# Fitting a nanobody to a bacterial OmpA-like domain, mutation by mutation

The target is an OmpA-like domain-containing protein from Bacteria. Domains of this family typically help anchor the bacterial envelope to peptidoglycan.

Target sequence: MIGGLAGAAIGGGIGYKLDQQAKELQQIKDAEVRREEDRLVVTMSEAILFDLNSTALKSGAKQQLEKMAEVMVRYPENDILVTGHTDNTGSEKYNQDLSERRAKAVKNYLVLKGISARRITSMGFGETMPVASNATPEGRQKNRRVEIEIKPRQQPAS

The binder is a nanobody, a single antibody domain that reaches its target mostly through three loops, CDR1 to CDR3.

Starting design: QVQLQESGGGLVQAGGSLRLSCTVSGRTSSNYEIGWFRQAAGKGREFVAAMFATNGRTYHTDSVKGRFTISKDSAKNTMYLQMNSLKPEDTAVYYCAHMPLVRHGGYVSALVNWGQGTQVTVSS

A model of the two together, with the target as the first chain:
Amino acid sequence: MIGGLAGAAIGGGIGYKLDQQAKELQQIKDAEVRREEDRLVVTMSEAILFDLNSTALKSGAKQQLEKMAEVMVRYPENDILVTGHTDNTGSEKYNQDLSERRAKAVKNYLVLKGISARRITSMGFGETMPVASNATPEGRQKNRRVEIEIKPRQQPAS
Amino acid sequence: QVQLQESGGGLVQAGGSLRLSCTVSGRTSSNYEIGWFRQAAGKGREFVAAMFATNGRTYHTDSVKGRFTISKDSAKNTMYLQMNSLKPEDTAVYYCAHMPLVRHGGYVSALVNWGQGTQVTVSS
């Protein structure tokens, strides 16, 4: 019989805590939460987070990121990776720089709102990781995003 | 499981050089290779350099461009970070990271597996 907390506890509690965190994060407006086998992935579109070609966070985005940070502080066992992504318009160099700066802006705001800097890393991928076709406006919109990966800290190599 | 073994850290005078190594064992069929990150005392972990398989390019953060060179020996499953003209500001724990590209229902994620880190200390 599958019930309550027991299903998540099979992996020593890690899966249960990811599921609980996912439920809390799913309450955040304009954030898409996806549960993977060993992590959570939260996606927020560029349009929600920033003005066009900007790295400054919109005030509404700040409200959602603050709620996200409130959840994340309750699960200190997780490391966080913030990645920035663009569509393929503009130069590769411009897109790489923009994505790095945007990922860093999101990271810095989460740190400001209580996430330990030791838990969180940011990186830009520019246009190299499309999730949809760059040939259509709809696909390009999906590619312009920030992803936030939340994964339990793994054992060191030694 | 992917395992990462870092080596080459140590104490060096400003202006000196070190070469860090990262040997990857286990599954290594990723299209997304190994990157280097660093964490100075009291600060967050920051990107240093990576070699991306998808477009064949290397990228370096601005503060290390021209001084650090990333390279790979595929026969040994080893990535190197050659660090020249070291500055006290380069003092940090350096981590290699294995960042395989994973696609799940239209989502692309860099799954990061970290090594233990190796201390680099640059004295003035």

Residues are numbered sequentially along each chain as shown, not by an antibody scheme. Everything below, structures and outcomes alike, is computed by a structure prediction model rather than measured, and real binding may differ.

In the starting pose, CDR3 does much of the work. Binder Met99 rests against target Met123, Leu101 against Met129, Ala110 against Phe125, Leu111 against Arg39 and Val112 against Leu81. His104 lies on target Glu36, while Tyr107 covers Glu32 and Arg34 and hydrogen-bonds to Glu32. From CDR2, Phe52 covers target Met123 and Phe125, Arg57 forms a salt bridge with Glu92, and Tyr59 sits on Gln96. Framework residues Phe37 and Phe47 add contacts to Met123. The target surface is therefore mixed, with greasy side chains ringed by charged ones.

Each design below changes the running best, which at first is this starting nanobody.

## p.Phe52Arg

Swapped into the running best, the p.Phe52Arg change is predicted to impair binding to the target. Phe52, in CDR2, lies against target Met123 and Phe125. The model finds no reliable position for the arginine. A likely reason is the loss of an aromatic surface from a greasy patch. The starting design remains the running best.

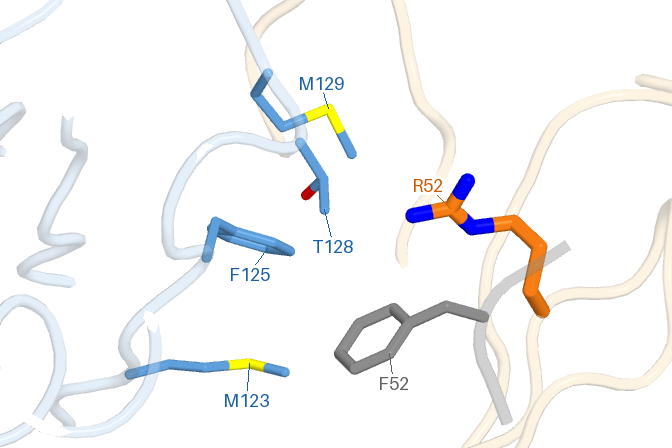
Binder p.Phe52Arg beside target Met123, Phe125, Thr128 and Met129, with the old side chain in gray, the new one in orange and the target's residues in blue. Dashes in these pictures mark polar contacts in a single prediction; only those that persist from model to model count as bonds in the text.

## p.Arg57Lys + p.Leu111Lys

Relative to the running best, p.Arg57Lys + p.Leu111Lys is expected to weaken the association with the target. Arg57 pairs with target Glu92 from CDR2, and Leu111 rests on target Arg39 from CDR3. Neither lysine is placed with confidence. Lysine keeps the positive charge at 57, but at 111 it brings a new one near Arg39, which may be costly without a settled acidic partner. The two mutations are not separated here, and the running best is unchanged.

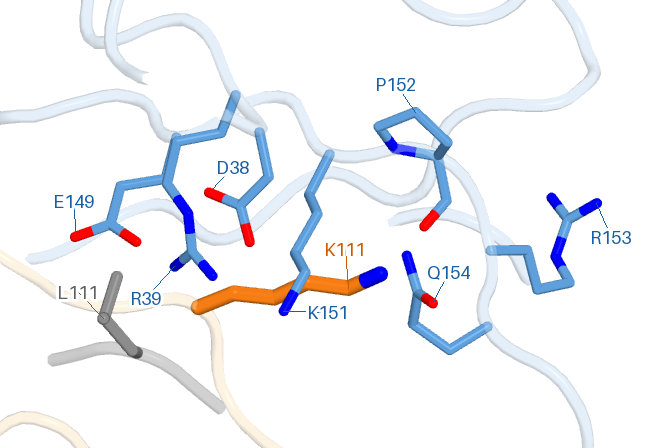
Binder p.Leu111Lys, laid onto the earlier design's pose, with target Asp38, Arg39, Glu149, Lys151, Pro152, Arg153 and Gln154.

## p.Phe52Leu + p.Leu111Ser

In silico, the p.Phe52Leu + p.Leu111Ser variant's affinity declines relative to the running best. Phe52 covers target Met123 and Phe125, and Leu111 covers Arg39. Neither replacement gets a dependable position. Leucine is still greasy but not aromatic, and serine is small and polar, so both offer less surface for these contacts. That may explain the drop, though not how it divides between them. The starting design stays in place.

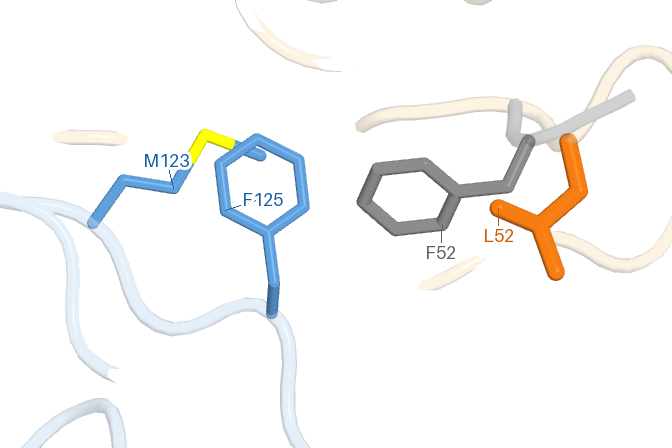
Binder p.Phe52Leu, laid onto the earlier design's pose, with target Met123 and Phe125.

## p.Tyr107Arg

Swapped into the running best, the p.Tyr107Arg change is modelled to impair binding to the target. Tyr107, in CDR3, hydrogen-bonds to target Glu32 and lies over Glu32 and Arg34. The arginine's position is uncertain. Glu32 could in principle welcome a positive charge, but the nearby Arg34 would repel it, a plausible cost alongside the lost aromatic ring. The running best still has not moved.

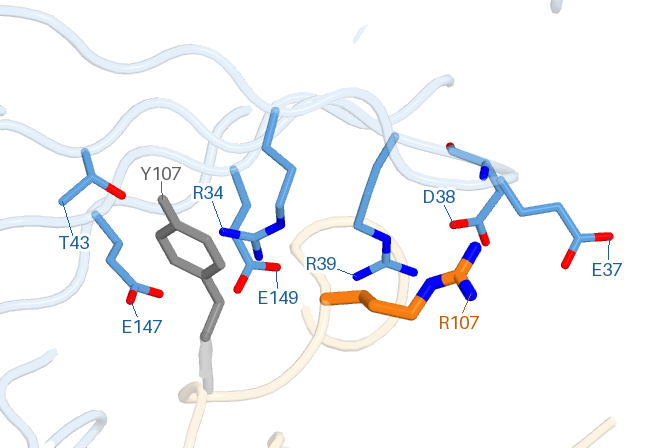
Binder p.Tyr107Arg, laid onto the earlier design's pose, with target Arg34, Glu37, Asp38, Arg39, Thr43, Glu147 and Glu149.

## p.Arg57Lys + p.Ala110Val

Relative to the running best, p.Arg57Lys + p.Ala110Val is predicted to strengthen the association with the target by a large margin. Lys57 keeps the salt bridge with target Glu92. Val110 still touches Phe125, now reaches Met129 as well, and its backbone hydrogen-bonds to Glu147. Nearby, Leu111 gains contact with target Glu36, and the backbone of Val112 hydrogen-bonds to Glu149.

Valine's larger greasy side chain probably suits this patch better than alanine's, but the pair was made together, so neither mutation can take sole credit. This design becomes the running best, carrying Lys57 and Val110.

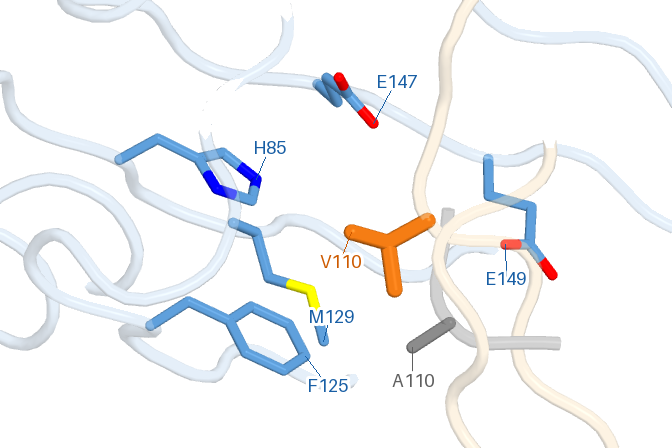
Binder p.Ala110Val with target His85, Phe125, Met129, Glu147 and Glu149.

## p.Met99Thr

In silico, the p.Met99Thr variant's affinity falls far below that of the running best. Met99 sits in CDR3 against target Met123 and Phe125. Threonine, which is shorter and more polar, has no confidently modelled position. The likely loss is greasy reach into a greasy patch. The running best keeps Met99.

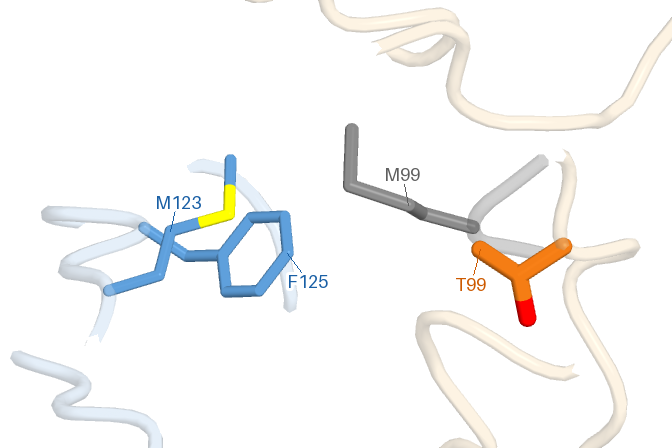
Binder p.Met99Thr with target Met123 and Phe125.

## p.Tyr59Gly

Swapped into the running best, the p.Tyr59Gly change is expected to impair binding to the target severely. Tyr59, in CDR2, lies against target Gln96. Glycine has no side chain to do the same, and only a faint contact remains.

Other contacts shift too. Phe37 loses Met123, Arg45 loses Thr121, and His104 loses a hydrogen bond to Glu36. In return, Arg103's side chain hydrogen-bonds to the backbone of Pro130, and Tyr107 gains a hydrogen bond to Glu36 and contact with Val41. These gains apparently do not make up for the missing ring. Tyr59 stays.

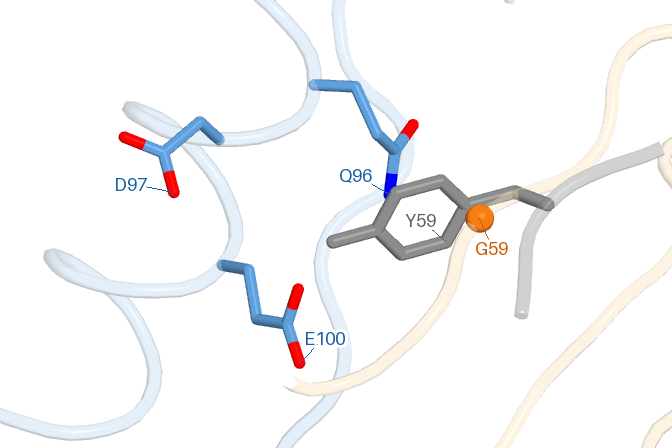
Binder p.Tyr59Gly with target Gln96, Asp97 and Glu100.

## p.Phe52Met

Relative to the running best, p.Phe52Met is predicted to weaken the association with the target greatly. In this background Phe52 touches target Gln96, Met123, Phe125 and Thr128, whereas Met52 keeps only Thr128. Leu111 also lets go of Glu36, though Tyr107 gains a hydrogen bond to Glu32. Methionine is greasy but lacks the flat ring, which may be what holds the wider contact together. Phe52 is retained.

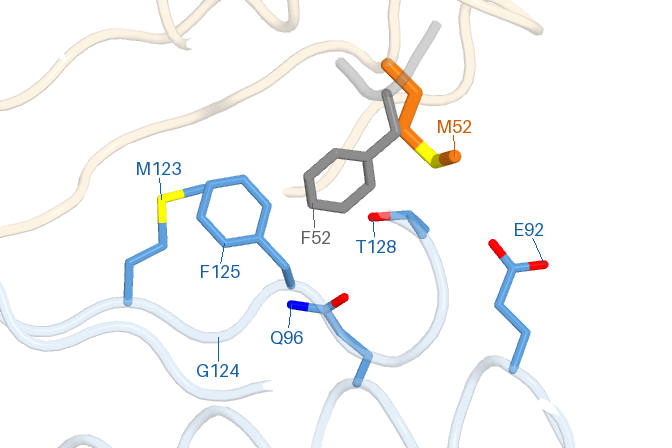
Binder p.Phe52Met with target Glu92, Gln96, Met123, Gly124, Phe125 and Thr128.

## p.Val108Lys

In silico, the p.Val108Lys variant's affinity improves over the running best. Val108, in CDR3, rests against target Val131, and Lys108 does the same. Lysine's long carbon chain can preserve a greasy contact while its charge stays in water, but the listed contacts do not explain why the design gains. It becomes the running best, with Lys108 joining Lys57 and Val110.

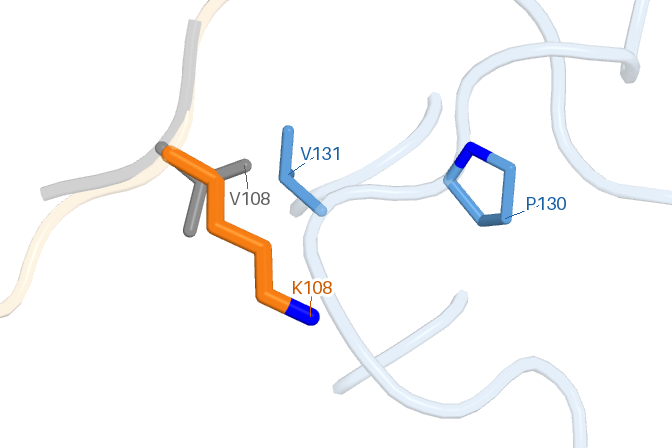
Binder p.Val108Lys with target Pro130 and Val131.

## p.Leu111Lys

Swapped into the running best, the p.Leu111Lys change is modelled to impair binding to the target badly. Leu111 again lies on target Arg39, and again the lysine has no trustworthy position. With this mutation on its own, the result points to Lys111 as a liability in this background, perhaps because its charge sits near Arg39 without a settled partner. Leu111 is kept.

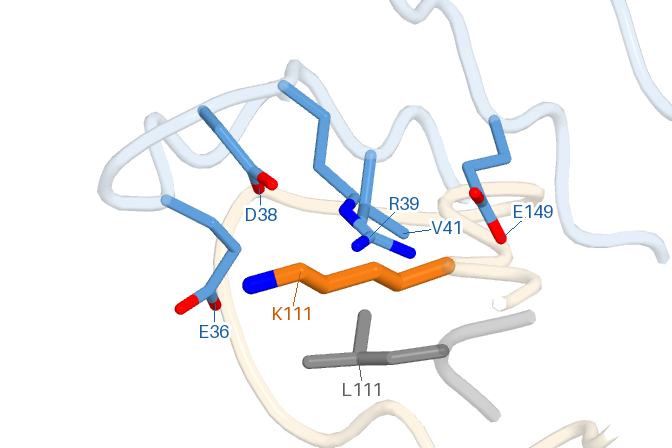
Binder p.Leu111Lys, laid onto the earlier design's pose, with target Glu36, Asp38, Arg39, Val41 and Glu149.

## p.Asn55Asp + p.His104Ser

Relative to the running best, p.Asn55Asp + p.His104Ser is not expected to alter the association with the target noticeably. Asn55, in CDR2, has only marginal contact with target Glu92 and Thr128, and Asp55 has no lasting contact. His104 lies on Glu36, while the smaller Ser104 only grazes Arg34 and Glu36.

Meanwhile, binder Glu33 gains contact with Phe125 and a hydrogen bond to Thr128, and Phe52 reaches Met129. These gains may offset the losses. The pair is not carried forward.

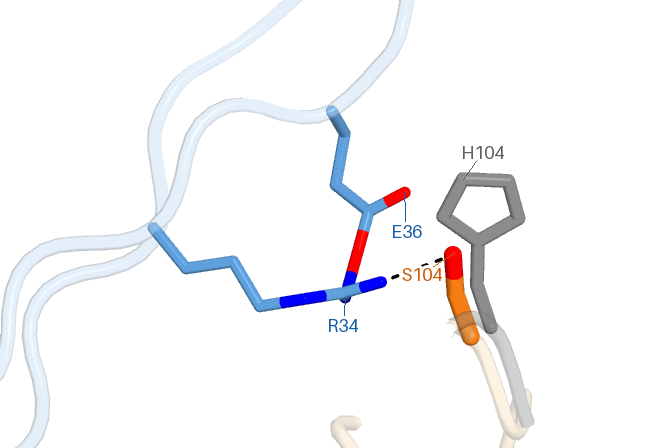
Binder p.His104Ser with target Arg34 and Glu36.

## p.Phe52Glu + p.Thr54Ser + p.Lys57Tyr + p.Asn113Tyr

In silico, the p.Phe52Glu + p.Thr54Ser + p.Lys57Tyr + p.Asn113Tyr variant's affinity drops far below the running best. Before the change, Phe52 covers target Met123, Phe125 and Thr128, Thr54 brushes Thr128, Lys57 pairs with Glu92, and Asn113 hydrogen-bonds to Arg39. None of the four replacements is placed reliably. Tyrosine cannot supply the positive charge that Glu92 pairs with, and glutamate is a poor match for a greasy patch, but the blame cannot be divided. All four mutations are dropped.

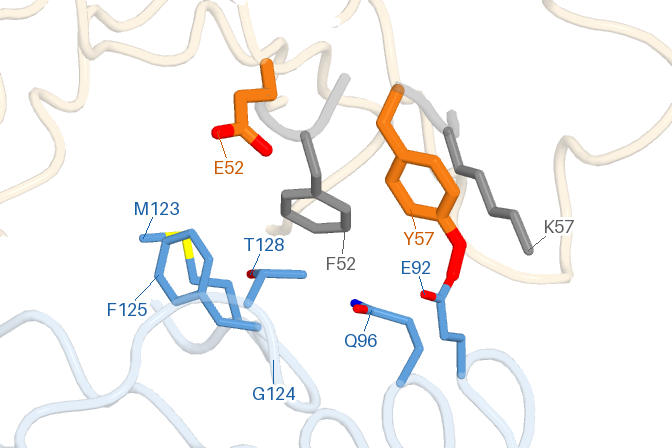
Binder p.Phe52Glu and p.Lys57Tyr with target Glu92, Gln96, Met123, Gly124, Phe125 and Thr128.

## p.His104Tyr + p.Tyr107Ile

Swapped into the running best, the p.His104Tyr + p.Tyr107Ile change is predicted to impair binding to the target. Yet both contacts survive: Tyr104 still lies on target Glu36, and Ile107 still lies on Arg34. The contacts therefore do not explain the loss, and the design does not show which mutation matters more. His104 and Tyr107 stay.

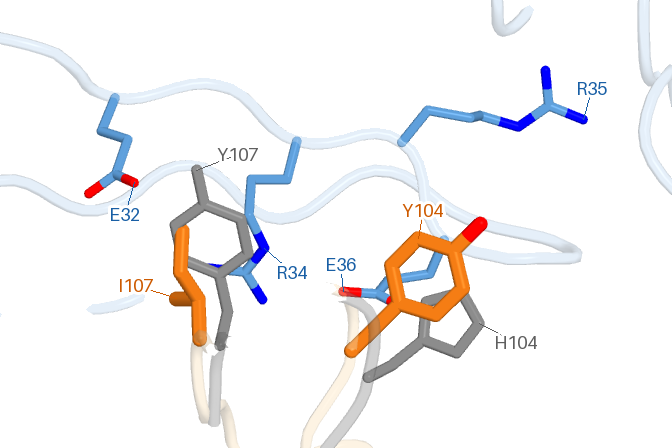
Binder p.His104Tyr and p.Tyr107Ile with target Glu32, Arg34, Arg35 and Glu36.

## p.Glu33Asp + p.Leu101Pro

Relative to the running best, p.Glu33Asp + p.Leu101Pro is modelled to weaken the association with the target strongly. Glu33, in CDR1, and Leu101, in CDR3, both rest against target Met129. Asp33 makes only slight contact with Phe125 and Met129, and Pro101 holds nothing steadily.

Val102 picks up Met129, but Arg45 loses a backbone hydrogen bond to Thr121, His104 loses Glu36, and Lys108 loses Val131. Aspartate's shorter reach and proline's rigidity could each contribute. Neither mutation is kept.

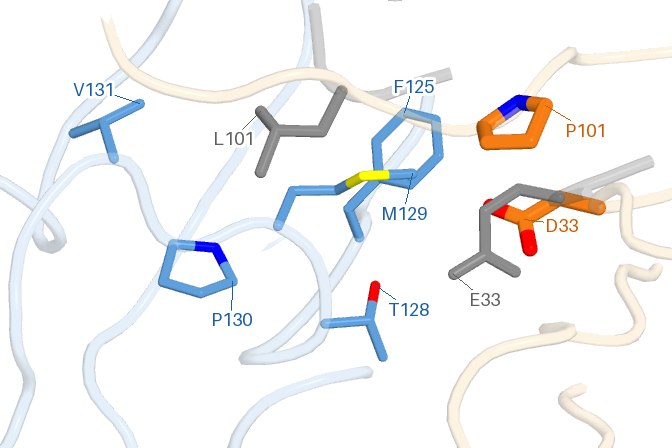
Binder p.Glu33Asp and p.Leu101Pro with target Phe125, Thr128, Met129, Pro130 and Val131.

## p.Phe52Arg + p.Pro100Ala + p.Leu111Lys + p.Val112Ile

In silico, the p.Phe52Arg + p.Pro100Ala + p.Leu111Lys + p.Val112Ile variant's affinity improves over the running best. Arg52 gives up target Met123 and Phe125 but keeps Thr128. Ala100 lightly meets Met129, where Pro100 had no steady contact. Lys111 stays on Arg39 and now forms a salt bridge with Asp38, despite the like charge of nearby Lys151. Ile112 keeps Leu81 but loses backbone hydrogen bonds to Arg39 and Glu149.

Elsewhere, Glu33 gains Phe125 and a hydrogen bond to Thr128, and Ser109 hydrogen-bonds to Glu36. Lys57 loses some contact with Glu92, and Asn113 loses its hydrogen bond to Arg39. The Asp38 partner may be what makes Lys111 workable here, but the benefit belongs to the group. All four mutations enter the running best.

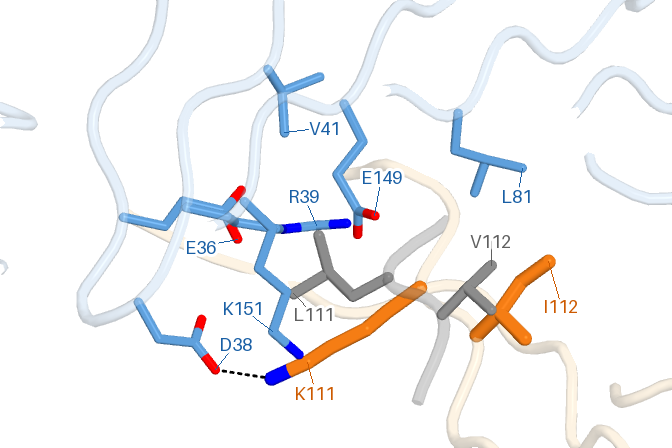
Binder p.Leu111Lys and p.Val112Ile with target Glu36, Asp38, Arg39, Val41, Leu81, Glu149 and Lys151.

## p.Leu101Arg

Swapped into the running best, the p.Leu101Arg change is not predicted to alter binding to the target appreciably. Leu101 rests against target Met129. Arg101 does too, and adds contact with Pro130 and a side-chain hydrogen bond to that residue's backbone. Ser109, however, loses contact with Val41. The gain and loss may roughly cancel. Leu101 remains.

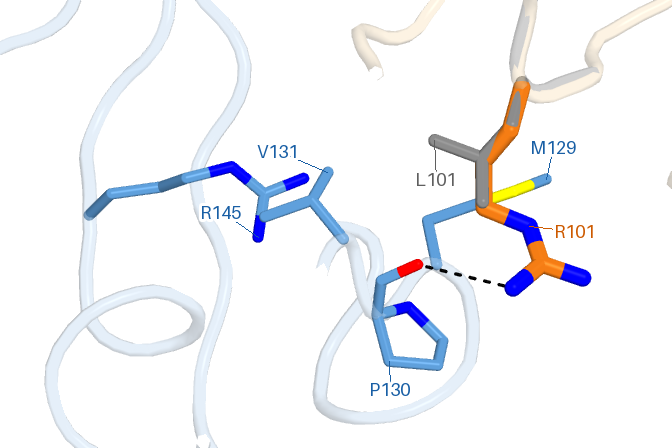
Binder p.Leu101Arg with target Met129, Pro130, Val131 and Arg145.

## p.Tyr107His

Relative to the running best, p.Tyr107His is expected to leave the association with the target about the same. Tyr107 lies on target Arg34. His107 does so as well and adds a hydrogen bond to it, while Ser109 again loses Val41. Histidine is smaller but still aromatic, which may be enough at this spot. Tyr107 stays in the running best.

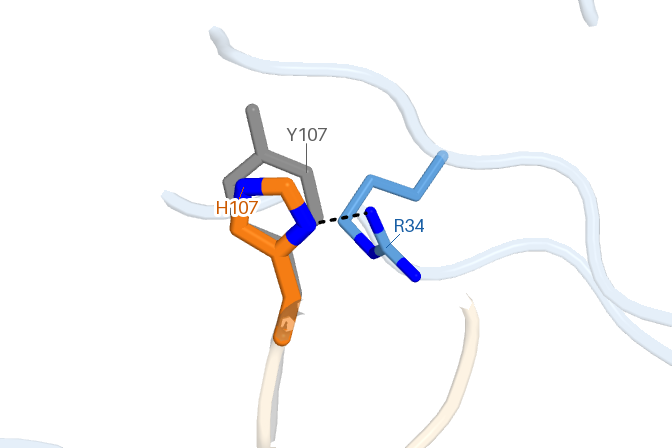
Binder p.Tyr107His with target Arg34.

## The final design

The overall best is the design that brought in Arg52, Ala100, Lys111 and Ile112 on top of Lys57, Lys108 and Val110. Its predicted affinity is far better than the starting design's, and its interface is modelled with confidence.

Final design: QVQLQESGGGLVQAGGSLRLSCTVSGRTSSNYEIGWFRQAAGKGREFVAAMRATNGKTYHTDSVKGRFTISKDSAKNTMYLQMNSLKPEDTAVYYCAHMALVRHGGYKSVKINWGQGTQVTVSS

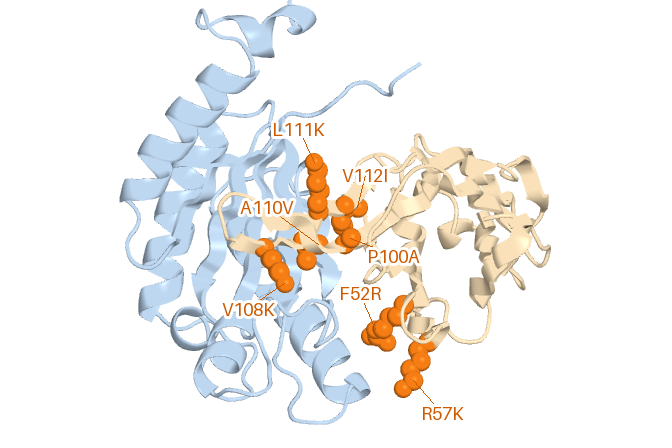
The whole final complex, with the target in pale blue, the binder in pale orange and the side chains that differ from the start as orange spheres.

## What this target wants from a binder

The predictions favor a greasy core with well-matched charges around it. At the core, binder position 99 wants a long, greasy side chain against target Met123 and Phe125: methionine serves, and threonine costs a great deal. Position 110 appears to favor valine over alanine near Phe125 and Met129, though that gain arrived together with Lys57. Position 59 needs a real side chain on Gln96; tyrosine works and glycine does not.

Charge pays where it has a partner. Position 57 suits lysine or arginine opposite Glu92. Position 111 is conditional: lysine fails alone, but belongs to a successful group in which it pairs with Asp38. At 108, lysine is favored over valine for reasons the contacts leave open.

Position 52 also depends on its surroundings. Phenylalanine beats methionine outright, and arginine loses alone, yet arginine is part of the final group. Its own contribution there is unknown.

Position 107 tolerates tyrosine or histidine near Arg34, while arginine is disfavored. Position 101 accepts leucine or arginine by Met129. Proline there, and aspartate at 33, are best avoided, although they were only tried together.

The broad advice is to preserve the greasy contacts, give each new charge an opposite partner, and retest a failed mutation when its neighbors change.